# Side-chain swaps in a minibinder for glutamate 5-kinase

The target is glutamate 5-kinase from Bacillaceae.

Target sequence: MKRQRVVVKIGSSSLTDPKGGLCRDKLHGHVEAIAYLKQLGHDVILITSGAVAAGFGPLGYPARPTTISGKQAAAAVGQSLLMQAYSSAFAQFGFTAAQLLLTRSDFYSRERFRNLFATMTTLLEHGAIPIINENGSVSVEELTPSSTVL

Starting binder sequence: MRKVVQEIDISIYDNDGNKIYVGKMTIYDDGEVDMVVYDLDGDVVSEKTADDLKSALKYLLKTFPPFHIVLEFN

Predicted starting complex, target first:
Amino acid sequence: MKRQRVVVKIGSSSLTDPKGGLCRDKLHGHVEAIAYLKQLGHDVILITSGAVAAGFGPLGYPARPTTISGKQAAAAVGQSLLMQAYSSAFAQFGFTAAQLLLTRSDFYSRERFRNLFATMTTLLEHGAIPIINENGSVSVEELTPSSTVL
Amino acid sequence: MRKVVQEIDISIYDNDGNKIYVGKMTIYDDGEVDMVVYDLDGDVVSEKTADDLKSALKYLLKTFPPFHIVLEFN
Repeated sequence: MKRQRVVVKIGSSSLTDPKGGLCRDKLHGHVEAIAYLKQLGHDVILITSGAVAAGFGPLGYPARPTTISGKQAAAAVGQSLLMQAYSSAFAQFGFTAAQLLLTRSDFYSRERFRNLFATMTTLLEHGAIPIINENGSVSVEELTPSSTVL
Repeated sequence: MRKVVQEIDISIYDNDGNKIYVGKMTIYDDGEVDMVVYDLDGDVVSEKTADDLKSALKYLLKTFPPFHIVLEFN
């Protein structure tokens, strides 16, 4: 079987319980599938959502916030909790998760894009799993369909 | 009657960087996975049922040439 590069994109509905909070059982199931791809010898890049879902409860919201500032505050709280959940789950399978914080400026110049690509390549060569947050504030990826994969 | 618990969209990136939708996996509560592959016109060209997600993923990655595959868990 030839080594492939697989991008796994996890939508928020695939990570949430009926109350809209982060569902750790669903997260673990996705990590198990990704770990299987890694065990087959493939490279995996993970694009995830769920920061708002992970963060609104600890911030004291009874449900997902409806305002922009509420969502951004919940995402700020939830981002670290979400990455902790992924890192802990991947570690159970012997894999290292690596958070990549992408901004719109990373795609504006050939130099910045080249550096991002080199960083991604280095992580994959060391057997790590790069994790990119699907953040609404960095929605440029939806307008440039190939940039996140390359 | 089986209940759908997860759907996974399958896309690839061509040499020009265009994202092309090529299929779907549907996971049921009994663990079985239905796979469907489409052509460029959207017509079904292959269907398969796997016993579980691991079997479906193994088949999928054997079926497609080495290139960028995108799995979207919805």

All structures and outcomes here are computed by prediction, not measured, and real binding may differ.

Trial 1. Is the binder with swaps L57Y and E72P expected to bind better or worse than the starting design? Result: Far worse, and both swaps are dropped. Originally, L57 in the binder's first helix rests against the target's Y36 and L37, and E72 in its fifth strand lies against the target's K9. The variant has no reliably predicted placement. Proline may distort the strand, or tyrosine may crowd the helix.

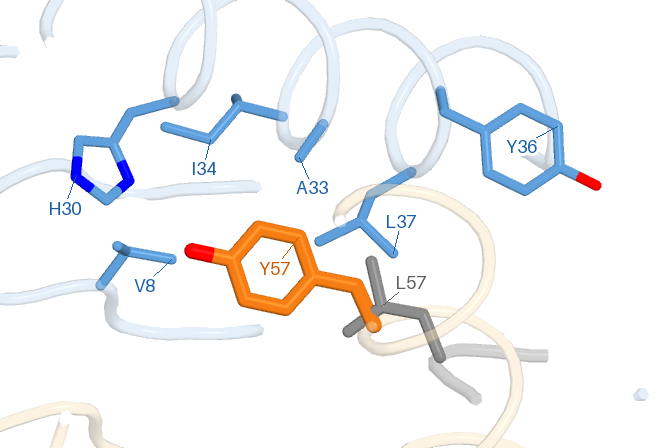
L57Y near the target's A33, Y36 and L37, with the old side chain gray, the new one orange and target residues blue. Here and below, any dashes link polar atoms that lie close in one sampled model; the description keeps to bonds found in a majority of the models.

Trial 2. Would Y13I and F64L disrupt binding? Result: No, predicted binding improves greatly, and both swaps are kept. In the first strand, Y13 has no consistent contact, while I13 grazes the target's E141 and T144. Loop residue 64 loses its backbone hydrogen bond to the target's Q4, as does L61, but P65 gains one. The binder's N15 and K19 newly reach the target's S146 and E141, respectively. The smaller side chains may let the binder settle differently.

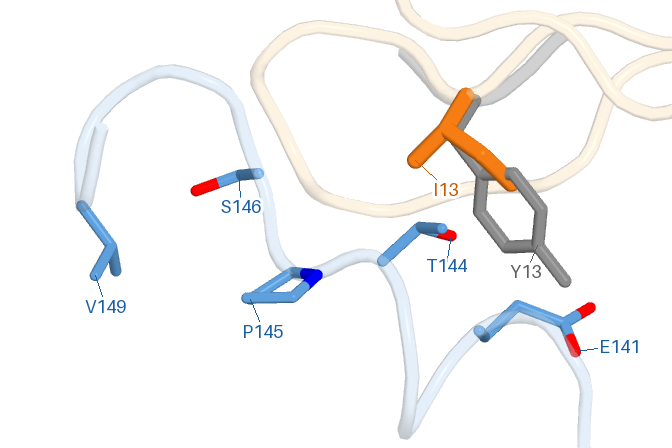
Y13I with the target's E141, T144 and S146.

Trial 3. Do you agree that K58Y and L61M improve on the best design so far? Result: Agreed, the variant is predicted to bind better, and both swaps stay. On the helix, K58 only brushes the target's M1 and Y36, whereas Y58 packs against both and L40. L61 contacts the target's H42, and M61 adds M1, Q4, V6 and L37. A broad ring and a flexible nonpolar chain plausibly cover this largely hydrophobic patch more fully.

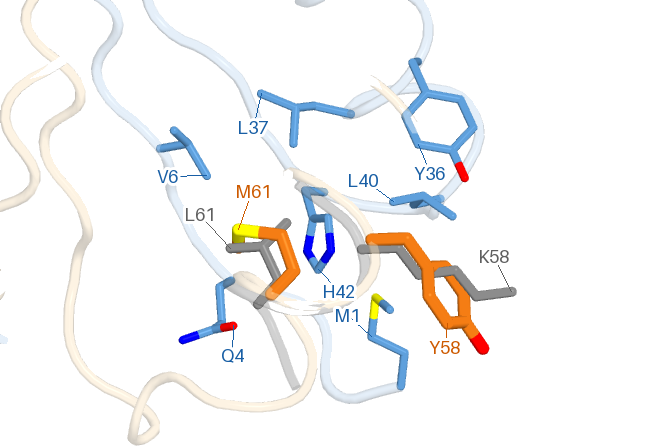
K58Y and L61M with the target's M1, V6, Y36, L37, L40 and H42.

Trial 4. What do N18R and F67Y do to affinity? Result: Nothing discernible is predicted, and neither is adopted. Position 18, in the second strand, makes no lasting target contact as either residue. Loop residue 67 trades a backbone hydrogen bond to the target's Q4 for light contact with Q4 and R5, and the binder's N15 loses its bond to the target's S146. These bonds appear dispensable here.

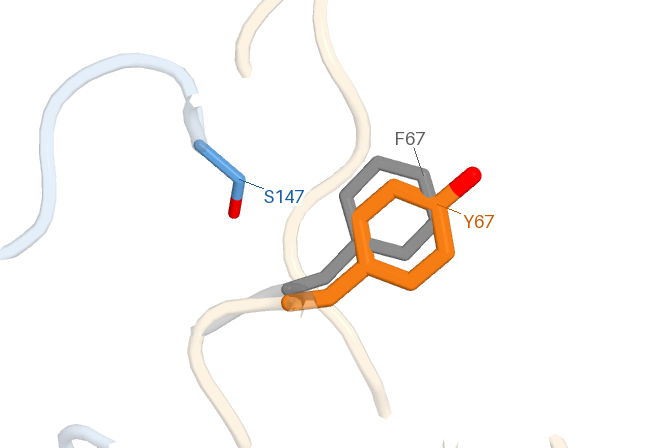
F67Y with the target's S147.

Trial 5. How would you characterise the impact of P65M and F73Y on the bound state? Result: The modelled state is about as stable, so neither is kept. In the loop, M65 exchanges proline's backbone bond to the target's Q4 for packing against K2 and Q4. In the fifth strand, Y73 loses a bond to the target's S14 but, like phenylalanine, covers V8, I10 and H30 and pairs with the backbone of K9 and G11. The added hydroxyl seems tolerated.

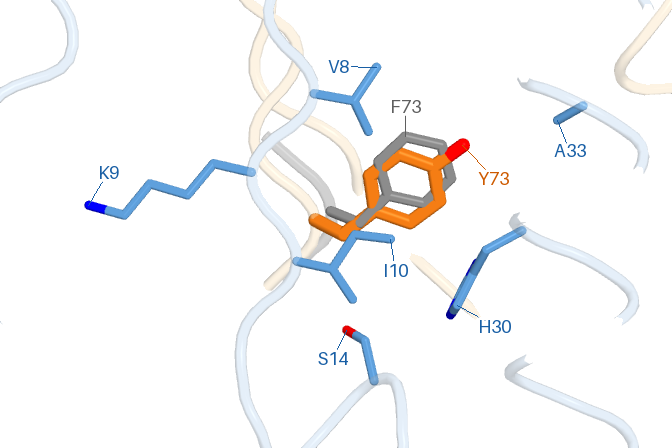
F73Y with the target's V8, I10, S14 and H30.

Trial 6. Would a variant with K54S and L57Y bind better or worse than the best design so far? Result: Far worse in the prediction, and it is discarded. Serine loses the salt bridge from the binder's K54 to the target's E32. Y57 retains leucine's contacts with the target's A33, Y36 and L37, adding L40 and a hydrogen bond to the A33 backbone. Yet the binder's Q6 switches from the target's S14 to H30, suggesting a shifted fit. Both variants containing L57Y fare badly, which makes its bulk suspect, though it is never tested alone.

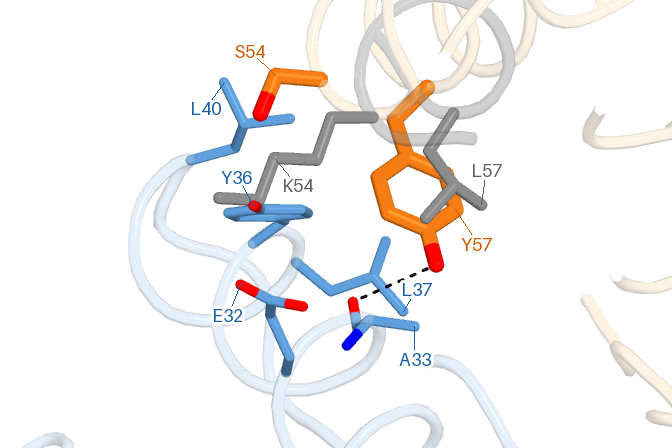
K54S and L57Y with the target's E32, A33, Y36, L37 and L40.

Trial 7. Do Q6N and I13T interfere with binding? Result: Yes, predicted binding falls steeply, and both are rejected. In the first strand, Q6 hydrogen-bonds to the target's S14, while the shorter N6 only skims S14 and H30. T13 touches the target's T144 more than isoleucine does, but the binder's F67 and N74 lose backbone bonds to the target's Q4 and S14. Lost reach at 6 or added polarity at 13 could be responsible.

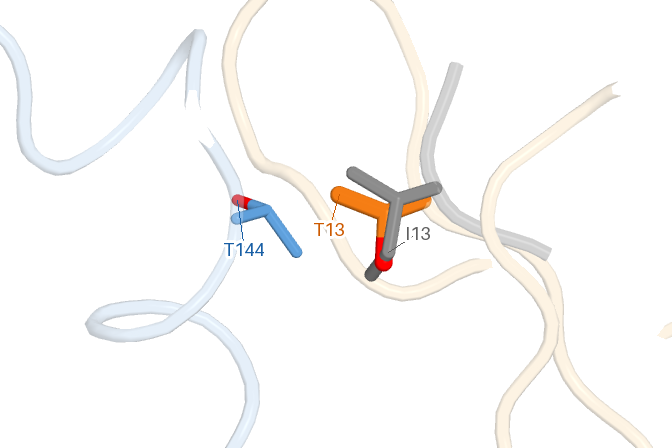
I13T with the target's T144.

Trial 8. Is it fair to claim that Y58R and L64Y make a better binder? Result: No, it is expected to bind worse, and neither swap stays. R58 hydrogen-bonds to the target's Y36 but gives up tyrosine's packing on M1, Y36 and L40. Position 64 grazes the target's Q4 either way, and the binder's I69 loses packing on the target's Q4 and V6. A polar bond is probably poor compensation for nonpolar coverage.

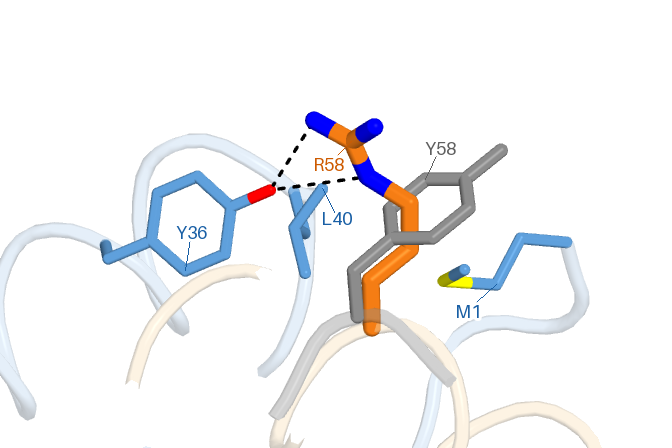
Y58R with the target's M1, Y36 and L40.

Trial 9. How do V70S and N74M affect affinity? Result: Computed affinity is about the same, and both are set aside. In the fifth strand, S70 gives up valine's packing on the target's V140. Terminal M74 keeps the backbone bond to the target's S14 and adds one to S13. The binder's I13 and D14 gain backbone bonds to the target's S146 while N15 loses its own, so gains and losses may cancel.

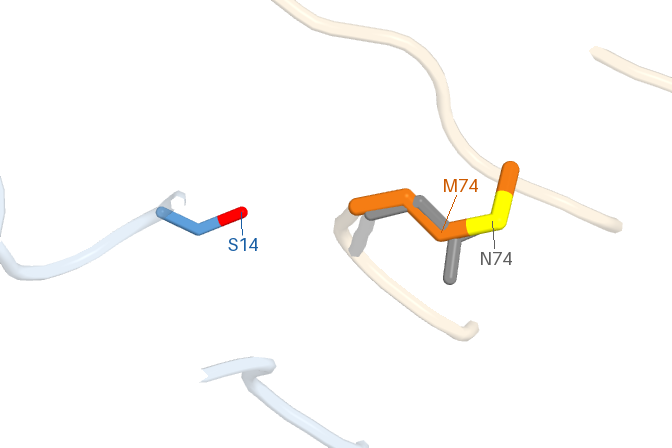
N74M with the target's S14.

Trial 10. What happens to the bound state with E72F and F73L? Result: It is essentially unaltered in the model, and neither is retained. F72 lies against the target's K9, as glutamate does. L73 loses the target's V8 but preserves packing on I10 and H30 and the backbone bonds to K9, G11 and S14. Strand pairing seems to matter more here than a charge at 72 or a ring at 73.

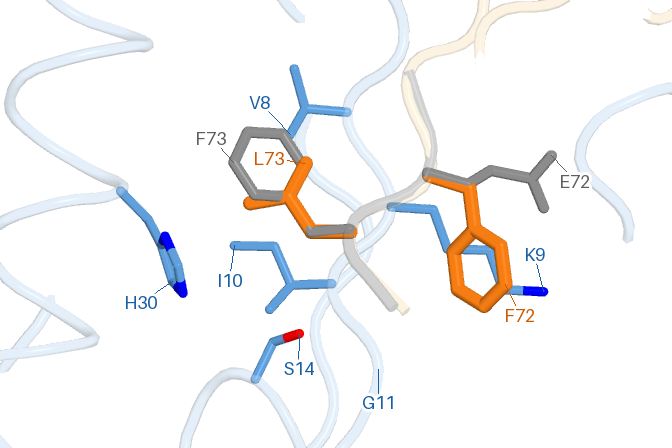
E72F and F73L with the target's V8, K9, I10 and H30.

Trial 11. Should we expect better or worse binding from N15K and K54N? Result: Neither, the prediction is about level, so the best design so far stands. Loop residue 15 still bonds to the target's S146 through its backbone, which needs no particular side chain. N54 keeps contact with the target's Y36 but loses the salt bridge to E32. That bridge apparently contributes little, as is common for exposed charge pairs.

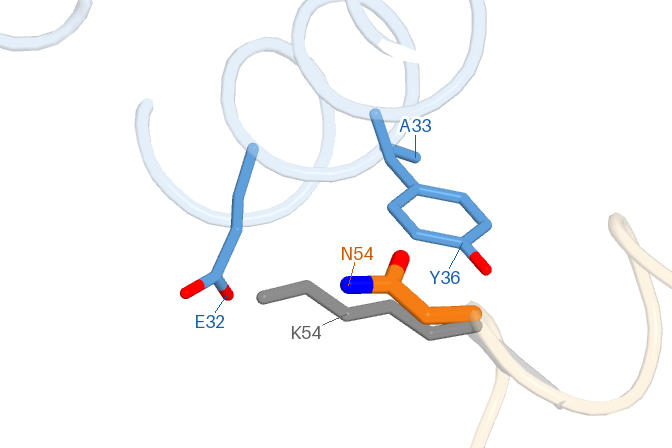
K54N with the target's E32, A33 and Y36.

Trial 12. Would I13L and G17I weaken binding? Result: Yes, predicted binding drops, and both are discarded. L13 rests on the target's V149 instead of grazing T144. In the second strand, G17 lightly touches the target's E141 and S146, and I17 only S146. The binder's K19 and F67 lose contacts with the target's E141 and Q4, respectively. Replacing glycine may strain the binder, or leucine's different branching may displace it.

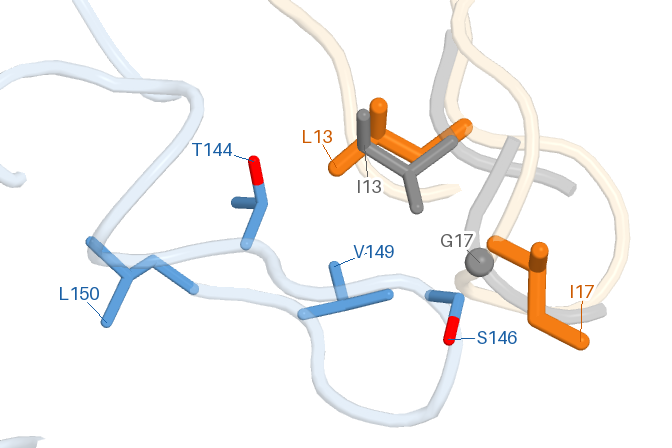
I13L and G17I with the target's T144, S146, V149 and L150.

Trial 13. Do you accept the claim that F67Y and H68V beat the best design so far? Result: Yes, modelled binding is better, and both are carried forward. In the loop before the fifth strand, residue 67 keeps its backbone bond to the target's Q4, and V68 contacts the target's R5 and T144 just as histidine does. The binder's N15 loses its bond to the target's S146. These contacts do not explain the gain, although valine's preference for an extended backbone might help.

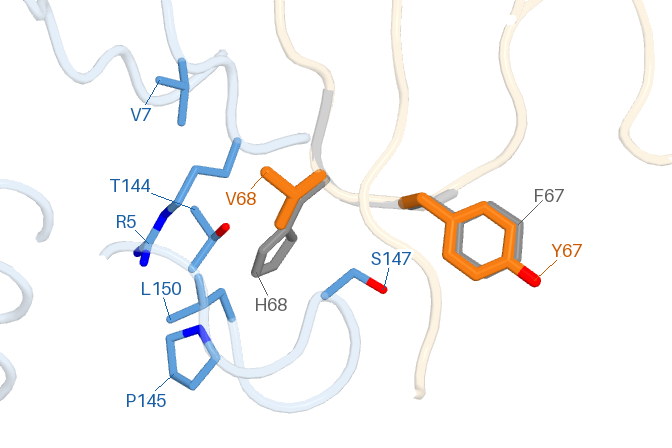
F67Y and H68V with the target's R5, V7, T144 and P145.

Trial 14. What effect do I13V and K54R have on affinity? Result: No clear effect is predicted, and neither is adopted. V13 brushes the target's T144, like isoleucine. R54 stays against the target's Y36 but, despite its positive charge, lacks lysine's salt bridge to E32. Again the bridge looks optional.

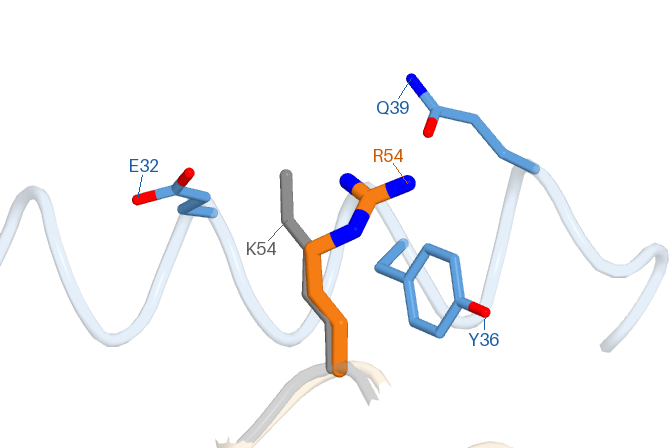
K54R with the target's E32, Y36 and Q39.

Trial 15. How does the bound state respond to V68D and I69N? Result: It is predicted to be destabilised, so both are rejected. D68 has only glancing contact with the target's R5 and T144, where valine packs. N69 keeps the backbone pairing with the target's R5 and V7, still touches V6 and hydrogen-bonds to Q4. The binder's Y58 and Y67 lose contacts with the target's Y36 and Q4, respectively. Short polar side chains probably support this strand less well than branched nonpolar ones.

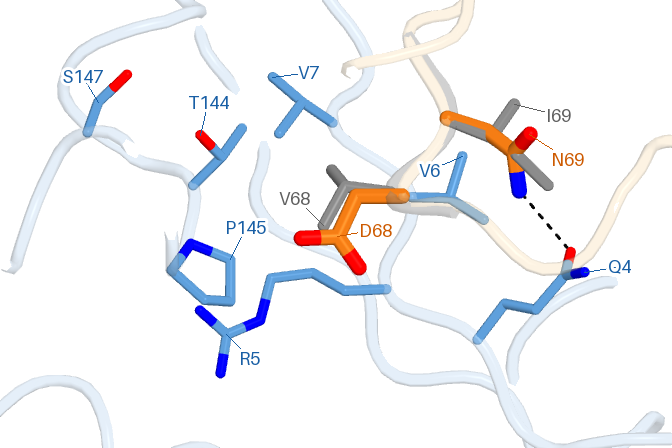
V68D and I69N with the target's Q4, R5, V6, V7 and T144.

Trial 16. Does a binder with I13V and L64I bind better or worse? Result: About equally by prediction, and the swaps are not kept. V13 now sits more firmly against the target's T144, and I64 grazes the target's Q4 as leucine does. Both swaps preserve nonpolar character, and both positions seem to accept such modest changes.

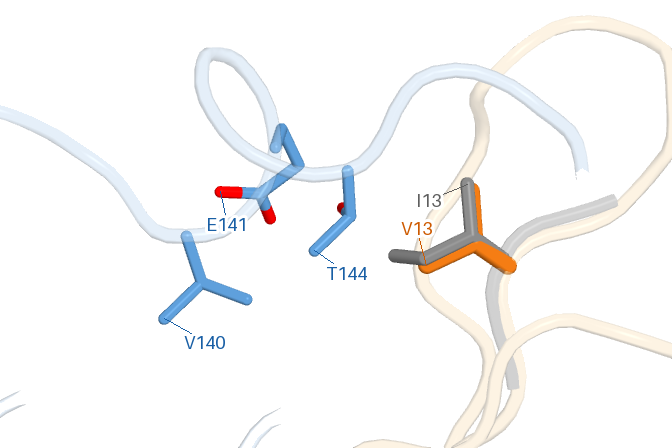
I13V with the target's V140, E141 and T144.

Trial 17. Might I69V and V70I disrupt binding? Result: No, computed binding looks undisturbed, and the best design so far remains. V69 loses contact with the target's Q4 but keeps V6 and the backbone bonds to R5 and V7. I70 covers the target's V140, as valine does. Both residues branch at the first side-chain carbon, a shape that suits strands and may explain the tolerance.

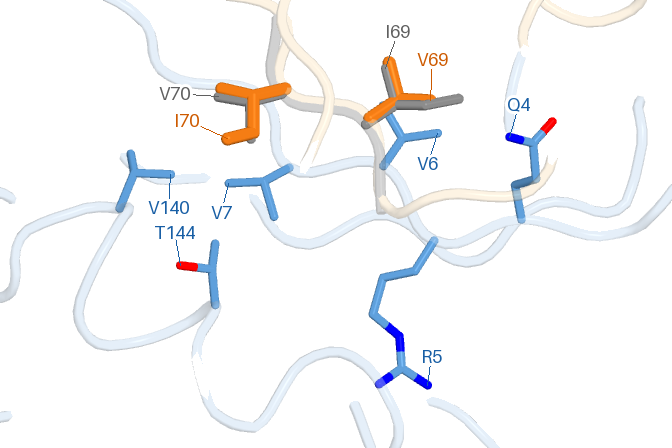
I69V and V70I with the target's Q4, V6, V7 and V140.

Trial 18. Would you agree that V68E and I69M give a better binder? Result: No, predicted binding is worse, and both are dropped. E68 keeps the target's R5 and exchanges T144 for P145, without forming a salt bridge. M69 retains the strand pairing and the target's V6 but loses Q4. Since V69 also loses that contact at no evident cost, an acid at 68 or the loss of branching is a likelier cause.

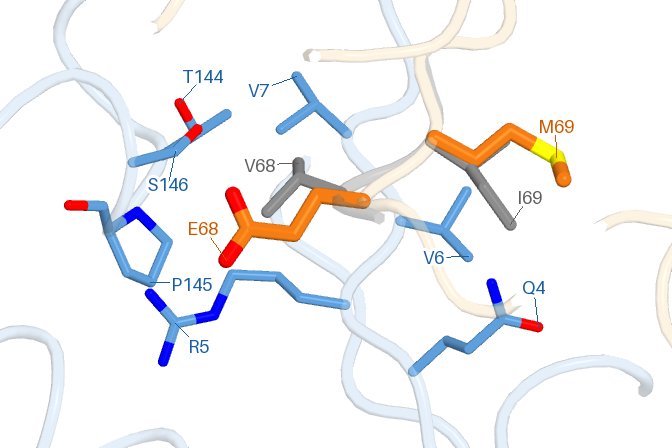
V68E and I69M with the target's Q4, R5, V6, T144 and P145.

Trial 19. How is affinity changed by I13T and L71S? Result: Predicted affinity decreases sharply, and neither swap stays. Beforehand, I13 grazes the target's T144, while L71 in the fifth strand packs against the target's V6 and pairs with the backbone of V7 and K9. Afterwards, the model cannot place the binder with any certainty. Serine may remove a hydrophobic anchor, but I13T also features in the steep fall of trial 7, so the cause is unresolved.

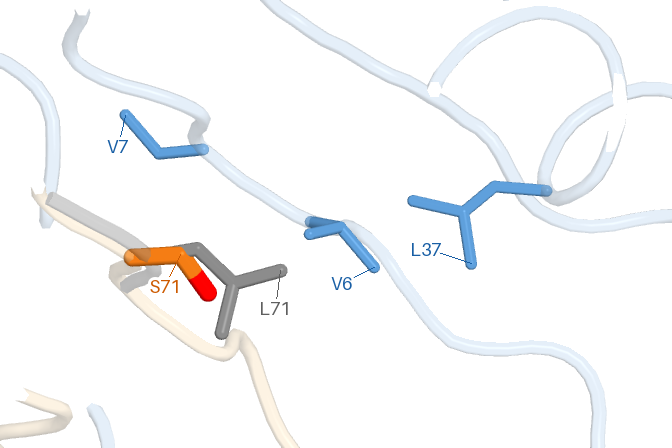
L71S with the target's V6, V7 and L37.

The best design overall comes from trial 13 and carries Y13I, K58Y, L61M, F64L, F67Y and H68V. It has a confidently modelled interface and is predicted to bind far better than the starting design.

Final binder sequence: MRKVVQEIDISIIDNDGNKIYVGKMTIYDDGEVDMVVYDLDGDVVSEKTADDLKSALYYLMKTLPPYVIVLEFN

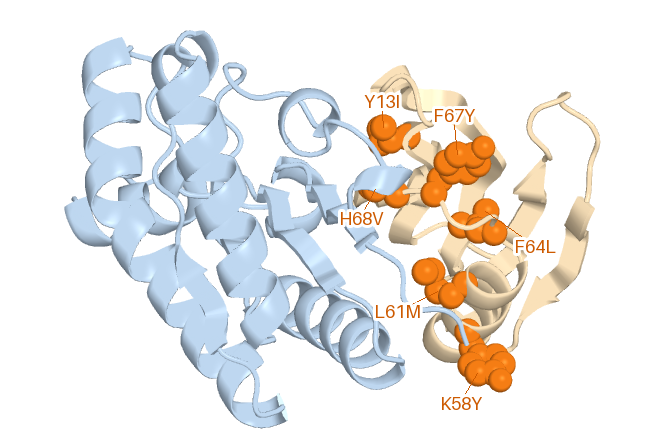
The final complex, with the target pale blue, the binder pale orange and side chains that differ from the start as orange spheres.

What does this target want from a binder? The predictions favor a strand whose positions 69, 71 and 73 pair with the backbone of the target's R5, V7, K9 and G11 and present hydrophobic side chains: isoleucine or valine at 69, leucine at 71, and a ring or leucine at 73. They also favor a helix that lays L57, Y58 and M61 over the patch around the target's M1, Y36, L37 and L40. Around these, the preferred designs have valine at 68, isoleucine or valine at 13, and Q6 reaching the target's S14. Positions 54, 70, 72 and 74 appear more forgiving.

The predictions argue against tyrosine at 57, proline at 72, serine at 71, threonine at 13, arginine at 58, acids at 68, a shorter side chain at 6 and bulk at 17. Each is tested only alongside another swap, so these cautions remain inferences.